The surface this nanobody covers is a short loop and the helices around it, on a bacterial protein with a tyrosine recombinase domain. It mixes hydrophobic and aromatic side chains with charged ones.

Target sequence: MKIAVPLKRRISMGASTKTRILSDQELKLFFESFNLEKKTDWYYYHVFRIQYLTALRISDMMRLTTDQVKTKHFYIIEKKTGKKREVYLCDEAFTLSNNLCKHAEKASFKHILTKKDDSSYRRSIKLYCKKAKINPDRVSTHSFRKTIANKVSILKGTKAASKLLNHSKLSTTELYLDGSQQSIESAIDLVSGGL

Starting nanobody: QVQLVESGGGLVQAGGSLTLSCVASGRTESIFAMGWFRQAPGKEREFVAAINWLNGRTNYADSVKGRFTISRDDAKNTVYLQMNSLKPEETAVYYCAANSRRPRLDSAEEYTYWGQGTQVTVSS

The two are predicted to dock like this:
Amino acid sequence: MKIAVPLKRRISMGASTKTRILSDQELKLFFESFNLEKKTDWYYYHVFRIQYLTALRISDMMRLTTDQVKTKHFYIIEKKTGKKREVYLCDEAFTLSNNLCKHAEKASFKHILTKKDDSSYRRSIKLYCKKAKINPDRVSTHSFRKTIANKVSILKGTKAASKLLNHSKLSTTELYLDGSQQSIESAIDLVSGGL
Amino acid sequence: QVQLVESGGGLVQAGGSLTLSCVASGRTESIFAMGWFRQAPGKEREFVAAINWLNGRTNYADSVKGRFTISRDDAKNTVYLQMNSLKPEETAVYYCAANSRRPRLDSAEEYTYWGQGTQVTVSS
Repeated sequence: MKIAVPLKRRISMGASTKTRILSDQELKLFFESFNLEKKTDWYYYHVFRIQYLTALRISDMMRLTTDQVKTKHFYIIEKKTGKKREVYLCDEAFTLSNNLCKHAEKASFKHILTKKDDSSYRRSIKLYCKKAKINPDRVSTHSFRKTIANKVSILKGTKAASKLLNHSKLSTTELYLDGSQQSIESAIDLVSGGL
Repeated sequence: QVQLVESGGGLVQAGGSLTLSCVASGRTESIFAMGWFRQAPGKEREFVAAINWLNGRTNYADSVKGRFTISRDDAKNTVYLQMNSLKPEETAVYYCAANSRRPRLDSAEEYTYWGQGTQVTVSS
């Protein structure tokens, strides 16, 4: 008789294959690798920077309409969970979203992201990691979402990170966060540097 | 591909104020950051202030912090440098600069486009 391994245990056993966070230095190098005079670089800079600033899943970003991003505050229905999610665009994210909006409207698209397949974004992340001399292993679109959530958890607590990620349970947030020694040291540095 | 034109320079007494402007034209959608540098006679060009065009974050040389303010007007593709409490040693040609990459904002080597400069003279 075959005994099924619990899903939680199998997820835990696969932890080494999970999407990793980026360090502060890796984030700096990654975003410094873009040349905004190149149309492809311009596009992916806007996408990945907005994702980092909002913690949205790429699947939900692909559903953002040009009309929605004309305000800084709106609601979406998450594709993965069906949950209603509040989206707030900080000034930088709002500017970047409006730039994508103008770009999309010139091509008569109704969504701010004109590339409609998830694999284009995953490939591009790995290409920009290589350009920035960052190890691309286990880096995906979720890396930005996970990275900003980890920073928020360290600075503002797990409850704030849970709200950012739109999780109904704190335990789900804890599985998503990385408590590595390097992450702890980065948070200590931020606290020690003051405001 | 990007053209920068400074204005607002002139003669001012020590302790006075002056506002410099820099208008960008051409392919301005590719601008990542804009900044101000200055060069006094016989000196190397030095960083004054910079602003990230996309997020508005600013950076200042230590010598001007608290007295100078950099700002932007996106509709006019213009960056401003408000200079208060001016000192005679701040007499220089002030240059506007722009780049299309995310470099160190305080390094002149990282800027691709430069204006022709505007003279600021601070008298005793």

Residues are numbered sequentially along each chain, without an antibody numbering scheme. All structures and binding effects here are calculated, and only experiments could confirm them.

At the start, the target's loop meets CDR1 and CDR3 of the binder. Binder R27, S100 and Y113 hydrogen bond with target E37, and the backbone of S100 pairs with that of target L36. Binder F32 rests against target L36 and Y45, while CDR2 reaches target E92 and L96. Every mutation below is made in the binder, on the best design so far.

The first mutant combines N55D, S100G and R101A and is predicted to weaken binding. Before the change, N55 hydrogen bonds to target E92, S100 holds the target's loop, and R101 lies against target N35. The mutant cannot be placed reliably on the target. Aspartate beside E92 could cause repulsion, and the other mutations remove side chains from the loop, but their effects cannot be separated. The starting design stays.

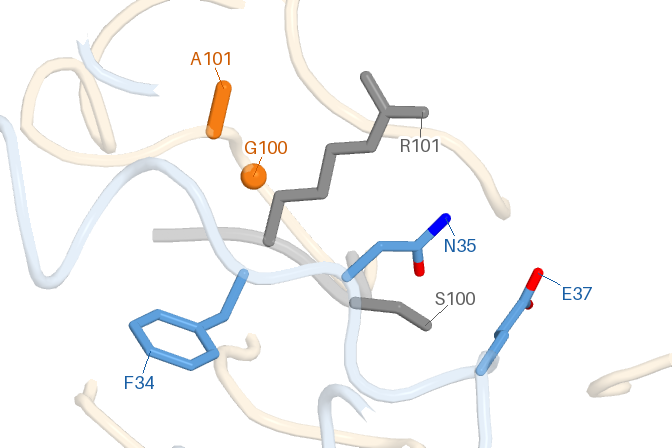
S100G and R101A laid onto the earlier pose near target F34, N35 and E37, with old side chains gray, new ones orange and target residues blue. Here and below, any dashes link polar atoms that lie close in one sampled model; the discussion ignores those that don't recur across predictions.

R27Y with L54M is predicted to be tolerated, with no real gain. In CDR1, tyrosine leans on target E37 where arginine hydrogen bonded to its backbone, and binder S100 also loses its hydrogen bond to E37. In CDR2, methionine touches target L96 just as leucine does, a swap of one flexible hydrophobic side chain for another. Neither mutation is kept.

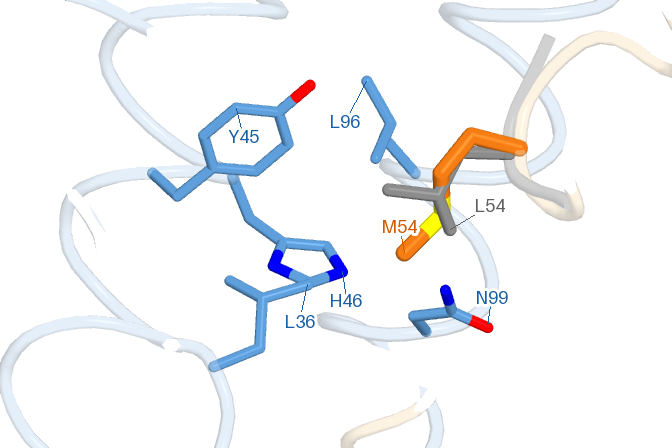
L54M among target L36, Y45, H46, L96 and N99.

R102Y, in CDR3, is predicted to strengthen binding. The arginine lies against target F31 and E32, but also close to the positive charge of target R49. Tyrosine keeps the contact with E32 and carries no charge, so relief of repulsion is the likely benefit. This mutant becomes the best design so far.

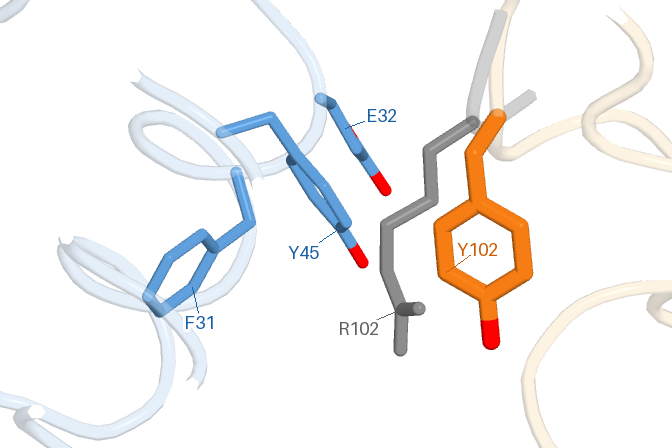
R102Y beside target F31, E32 and Y45.

Together, S30Y and R101E are predicted to be very damaging. S30, in CDR1, sits against target E37 and R101 against target N35; after the change, no dependable arrangement of the complex emerges. Tyrosine may crowd the loop, or glutamate may be repelled by nearby target E32 and E37. Both mutations are dropped.

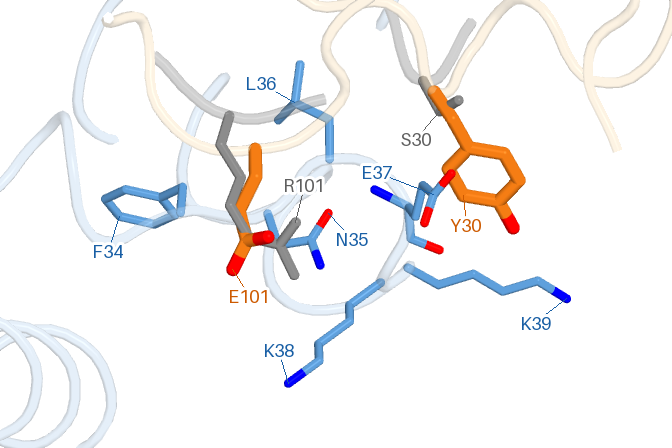
R101E and S30Y laid onto the earlier pose, along target residues F34 to K39.

The pair L54F and P103V is predicted to strengthen binding greatly. Where leucine reaches target Y45 and L96, phenylalanine also reaches L36, H46 and E92, spanning the space between loop and helices. Binder N55 gains a hydrogen bond to the backbone of target S192, while binder F32 loses touch with Y45. Position 103, in CDR3, makes no lasting contact before or after. The ring is the more obvious explanation, although removing a proline could also reshape CDR3. Both mutations enter the best design so far.

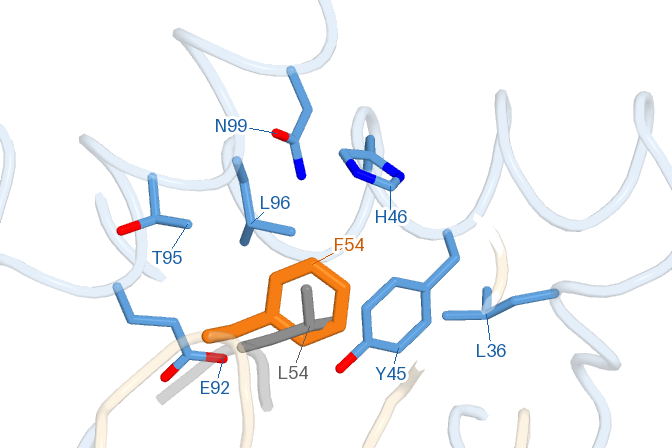
L54F surrounded by target L36, Y45, H46, E92, T95, L96 and N99.

F54N is predicted to be harmful. Of the ring's partners, asparagine retains only target L96. A small polar amide probably leaves this largely hydrophobic hollow underfilled, and phenylalanine stays.

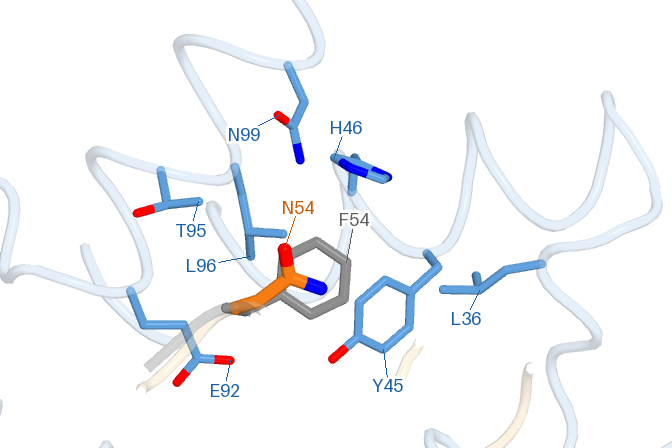
F54N facing target L36, Y45, H46, E92 and L96.

A mutant carrying F54I, S100G and Y102H is predicted to weaken binding sharply. It alters the ring in the hollow, the serine against target E37, and the tyrosine that now touches both F31 and E32 of the target. Its position on the target is uncertain, so new contacts cannot be read. Each replacement is smaller than the original, which may cost packing, but none can be singled out. The mutant is discarded.

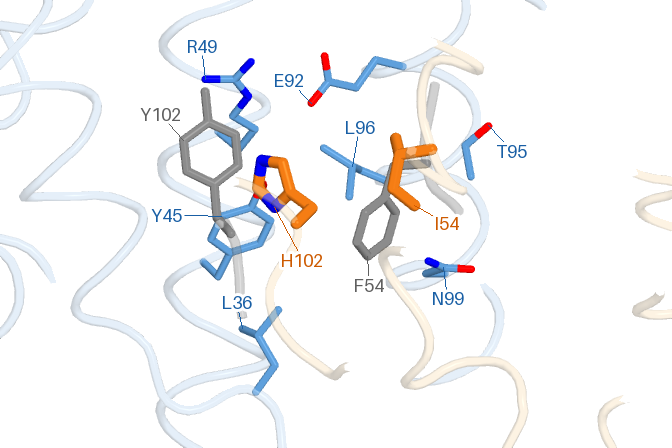
F54I and Y102H, with target L36, Y45, R49, E92 and L96 among the residues shown.

On its own, S100G is predicted to be highly damaging. Glycine keeps the backbone hydrogen bond with target L36 but loses serine's contact with E37, and binder F54 slips away from target H46. The backbone bond is evidently not enough: the small side chain seems to help seat CDR3, and glycine may also make it floppier. Serine is retained.

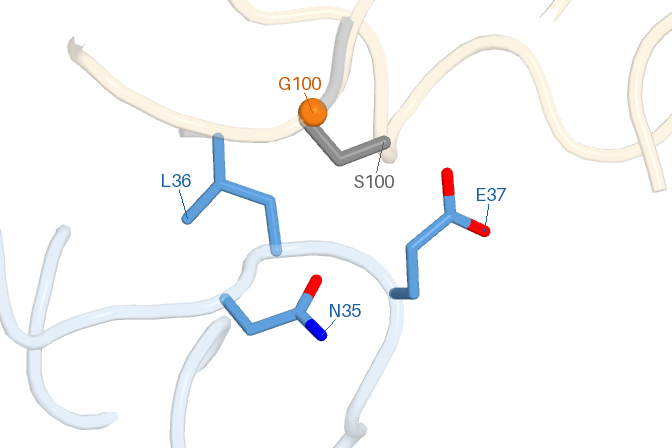
S100G next to target N35, L36 and E37.

For S100D, the prediction is again much weaker binding. Serine fits against target L36 and E37, whereas the aspartate mutant finds no convincing placement. A carboxylate beside E37 would plausibly be repelled. Taken with the glycine result, this suggests that the site suits a small, neutral side chain, and serine stays.

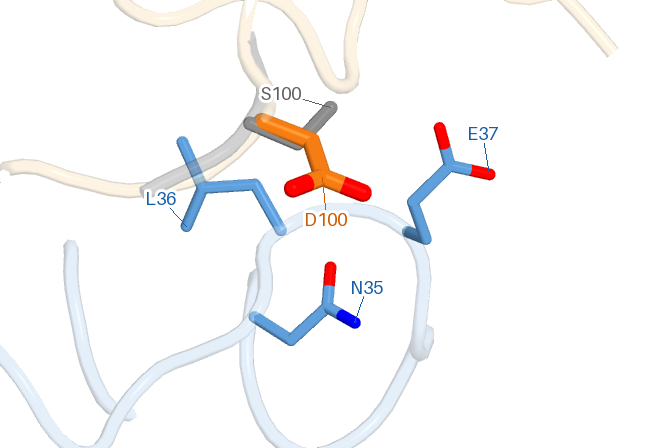
S100D laid onto the earlier pose by target N35, L36 and E37.

Combining R27K, S30H and F54D is predicted to be severely harmful. The original residues supply a hydrogen bond to the backbone of target E37, contact with L36 and E37, and the ring in the hollow, respectively. The mutant's docking is too uncertain to interpret. Aspartate in a hydrophobic site next to target E92 is a reasonable suspect, though the CDR1 mutations may contribute. None is carried forward.

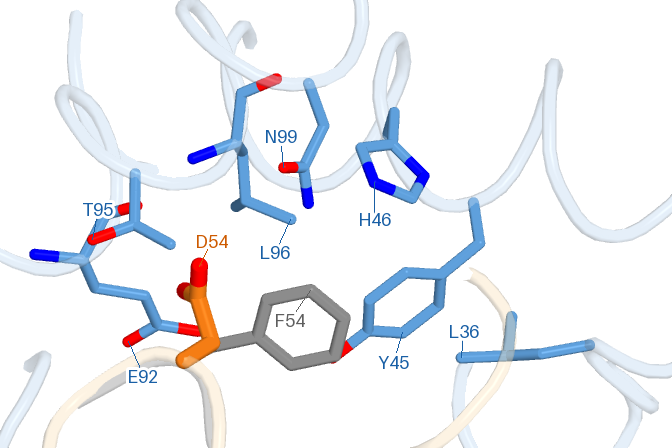
F54D laid onto the earlier pose among target L36, Y45, H46, E92 and L96.

R27K paired with F32D is predicted to weaken binding markedly. R27 hydrogen bonds to the backbone of target E37 and F32 covers target L36, but the mutant yields no trustworthy model of the complex. Replacing a ring with a charge against leucine is chemically unfavorable, although this pair does not isolate that effect. The best design so far is unchanged.

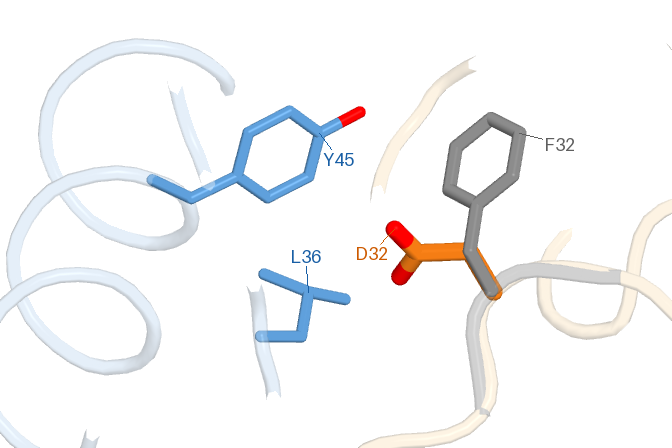
F32D laid onto the earlier pose near target L36 and Y45.

Y102F is predicted to be harmless, leaving binding about where it is. Phenylalanine keeps tyrosine's contacts with target F31 and E32 and adds Y45 and L195. The hydroxyl therefore looks dispensable, and the added contacts bring no evident benefit. Either neutral ring serves, and tyrosine remains.

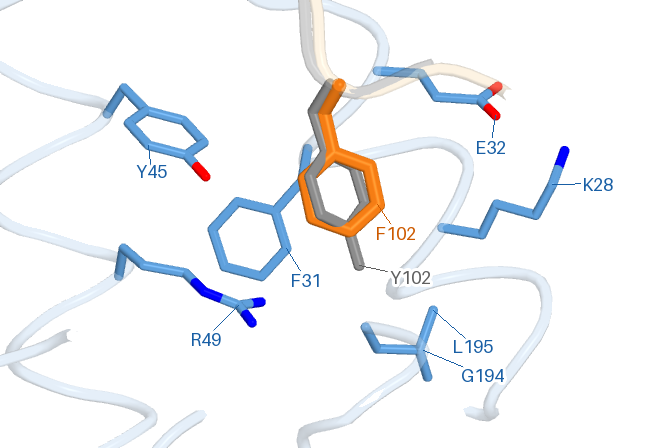
Y102F with target K28, F31, E32, Y45, R49, G194 and L195.

R101H is predicted to do substantial damage. Arginine lies along target N35, while histidine only grazes E32, F34 and N35. The loss spreads: binder F54 leaves target H46, N55 loses its hydrogen bond to target S192, and S100 comes away from target E37. Arginine's length and charge may help position the whole binder on this acidic stretch, which would also fit the earlier mutants containing alanine or glutamate here. Arginine stays.

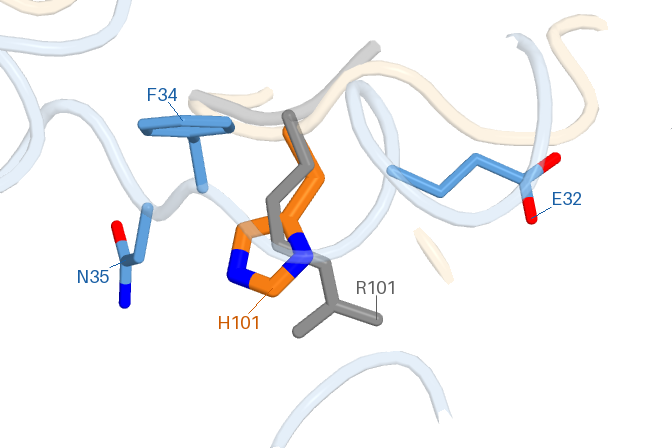
R101H beside target E32, F34 and N35.

With F54Q, binding is predicted to weaken considerably. Like asparagine, glutamine holds on to target L96 and gives up L36, Y45, H46 and E92. Extra length apparently does not let an amide stand in for a ring, though the contacts do not explain why the penalty is larger. The mutation is set aside.

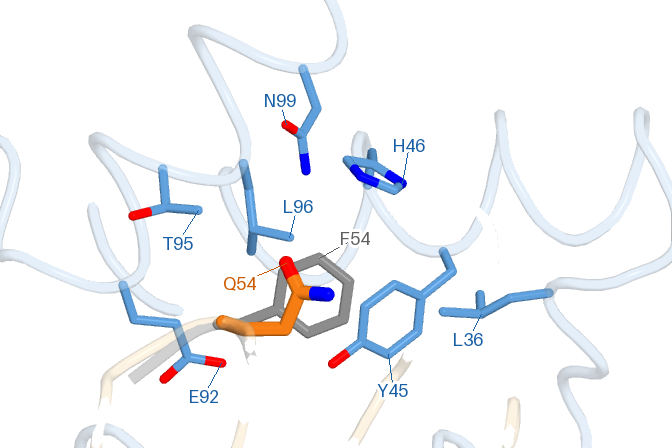
F54Q facing target L36, Y45, H46, E92 and L96.

The combination of W53S and R101N is predicted to be very harmful. W53, in CDR2, only brushes target T95, and R101 rests on target N35; the mutant has no well-defined position on the target. Losing arginine fits the histidine result, but the tryptophan could also be supporting the shape of CDR2. Neither mutation is adopted.

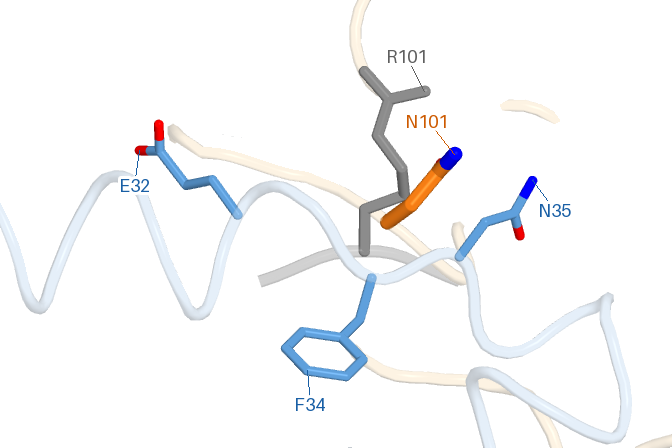
R101N laid onto the earlier pose near target E32, F34 and N35.

R27K, S107R and T112S together are predicted to be advantageous. Lysine gives up arginine's hydrogen bond to the backbone of target E37, and positions 107 and 112, in CDR3, have no persistent target contact before or after. These contacts do not explain the gain. It does suggest that the R27 hydrogen bond is dispensable, and that R27K was probably not the main problem in the earlier mutants containing it. All three mutations are kept.

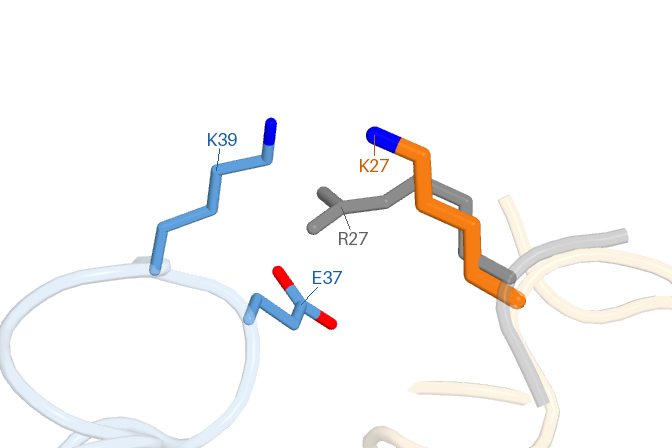
R27K near target E37 and K39.

This last mutant is the best design overall. It carries R27K, L54F, R102Y, P103V, S107R and T112S, has a confidently modelled interface, and is predicted to bind much more strongly than the starting nanobody.

Final sequence: QVQLVESGGGLVQAGGSLTLSCVASGKTESIFAMGWFRQAPGKEREFVAAINWFNGRTNYADSVKGRFTISRDDAKNTVYLQMNSLKPEETAVYYCAANSRYVRLDRAEEYSYWGQGTQVTVSS

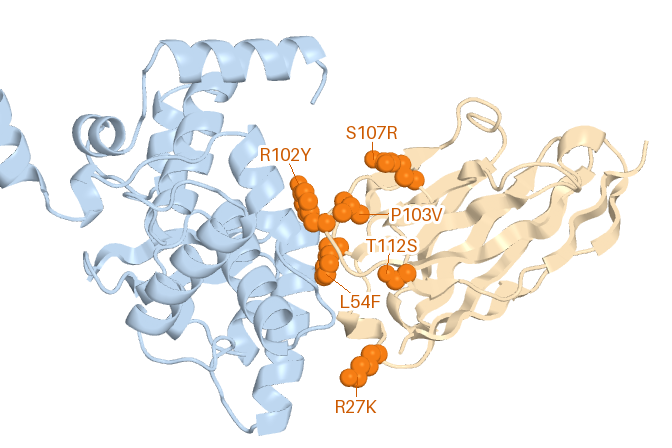
The final complex, with the target pale blue, the binder pale orange and side chains that differ from the start as orange spheres.

For this target, the predictions favor a binder that fills the hollow between loop and helices while holding the loop itself. Binder position 54 does best with phenylalanine, which in the final model contacts target L36, H46, E92 and L96. Position 102 suits a neutral ring, tyrosine or phenylalanine, against target F31, E32 and Y45. Along the loop, the models favor serine at 100, pairing with the backbone of target L36 and touching E37, and arginine at 101, which ends up hydrogen bonded to the backbone of target E32. Binder E29, S30, F32, N55 and Y113 complete the interface, though none is tested alone.

The predictions argue against polar amides at 54, glycine or aspartate at 100, histidine at 101, and a positive charge at 102 near target R49. Less directly, they discourage acidic side chains facing target L36 or the glutamates E32, E37 and E92.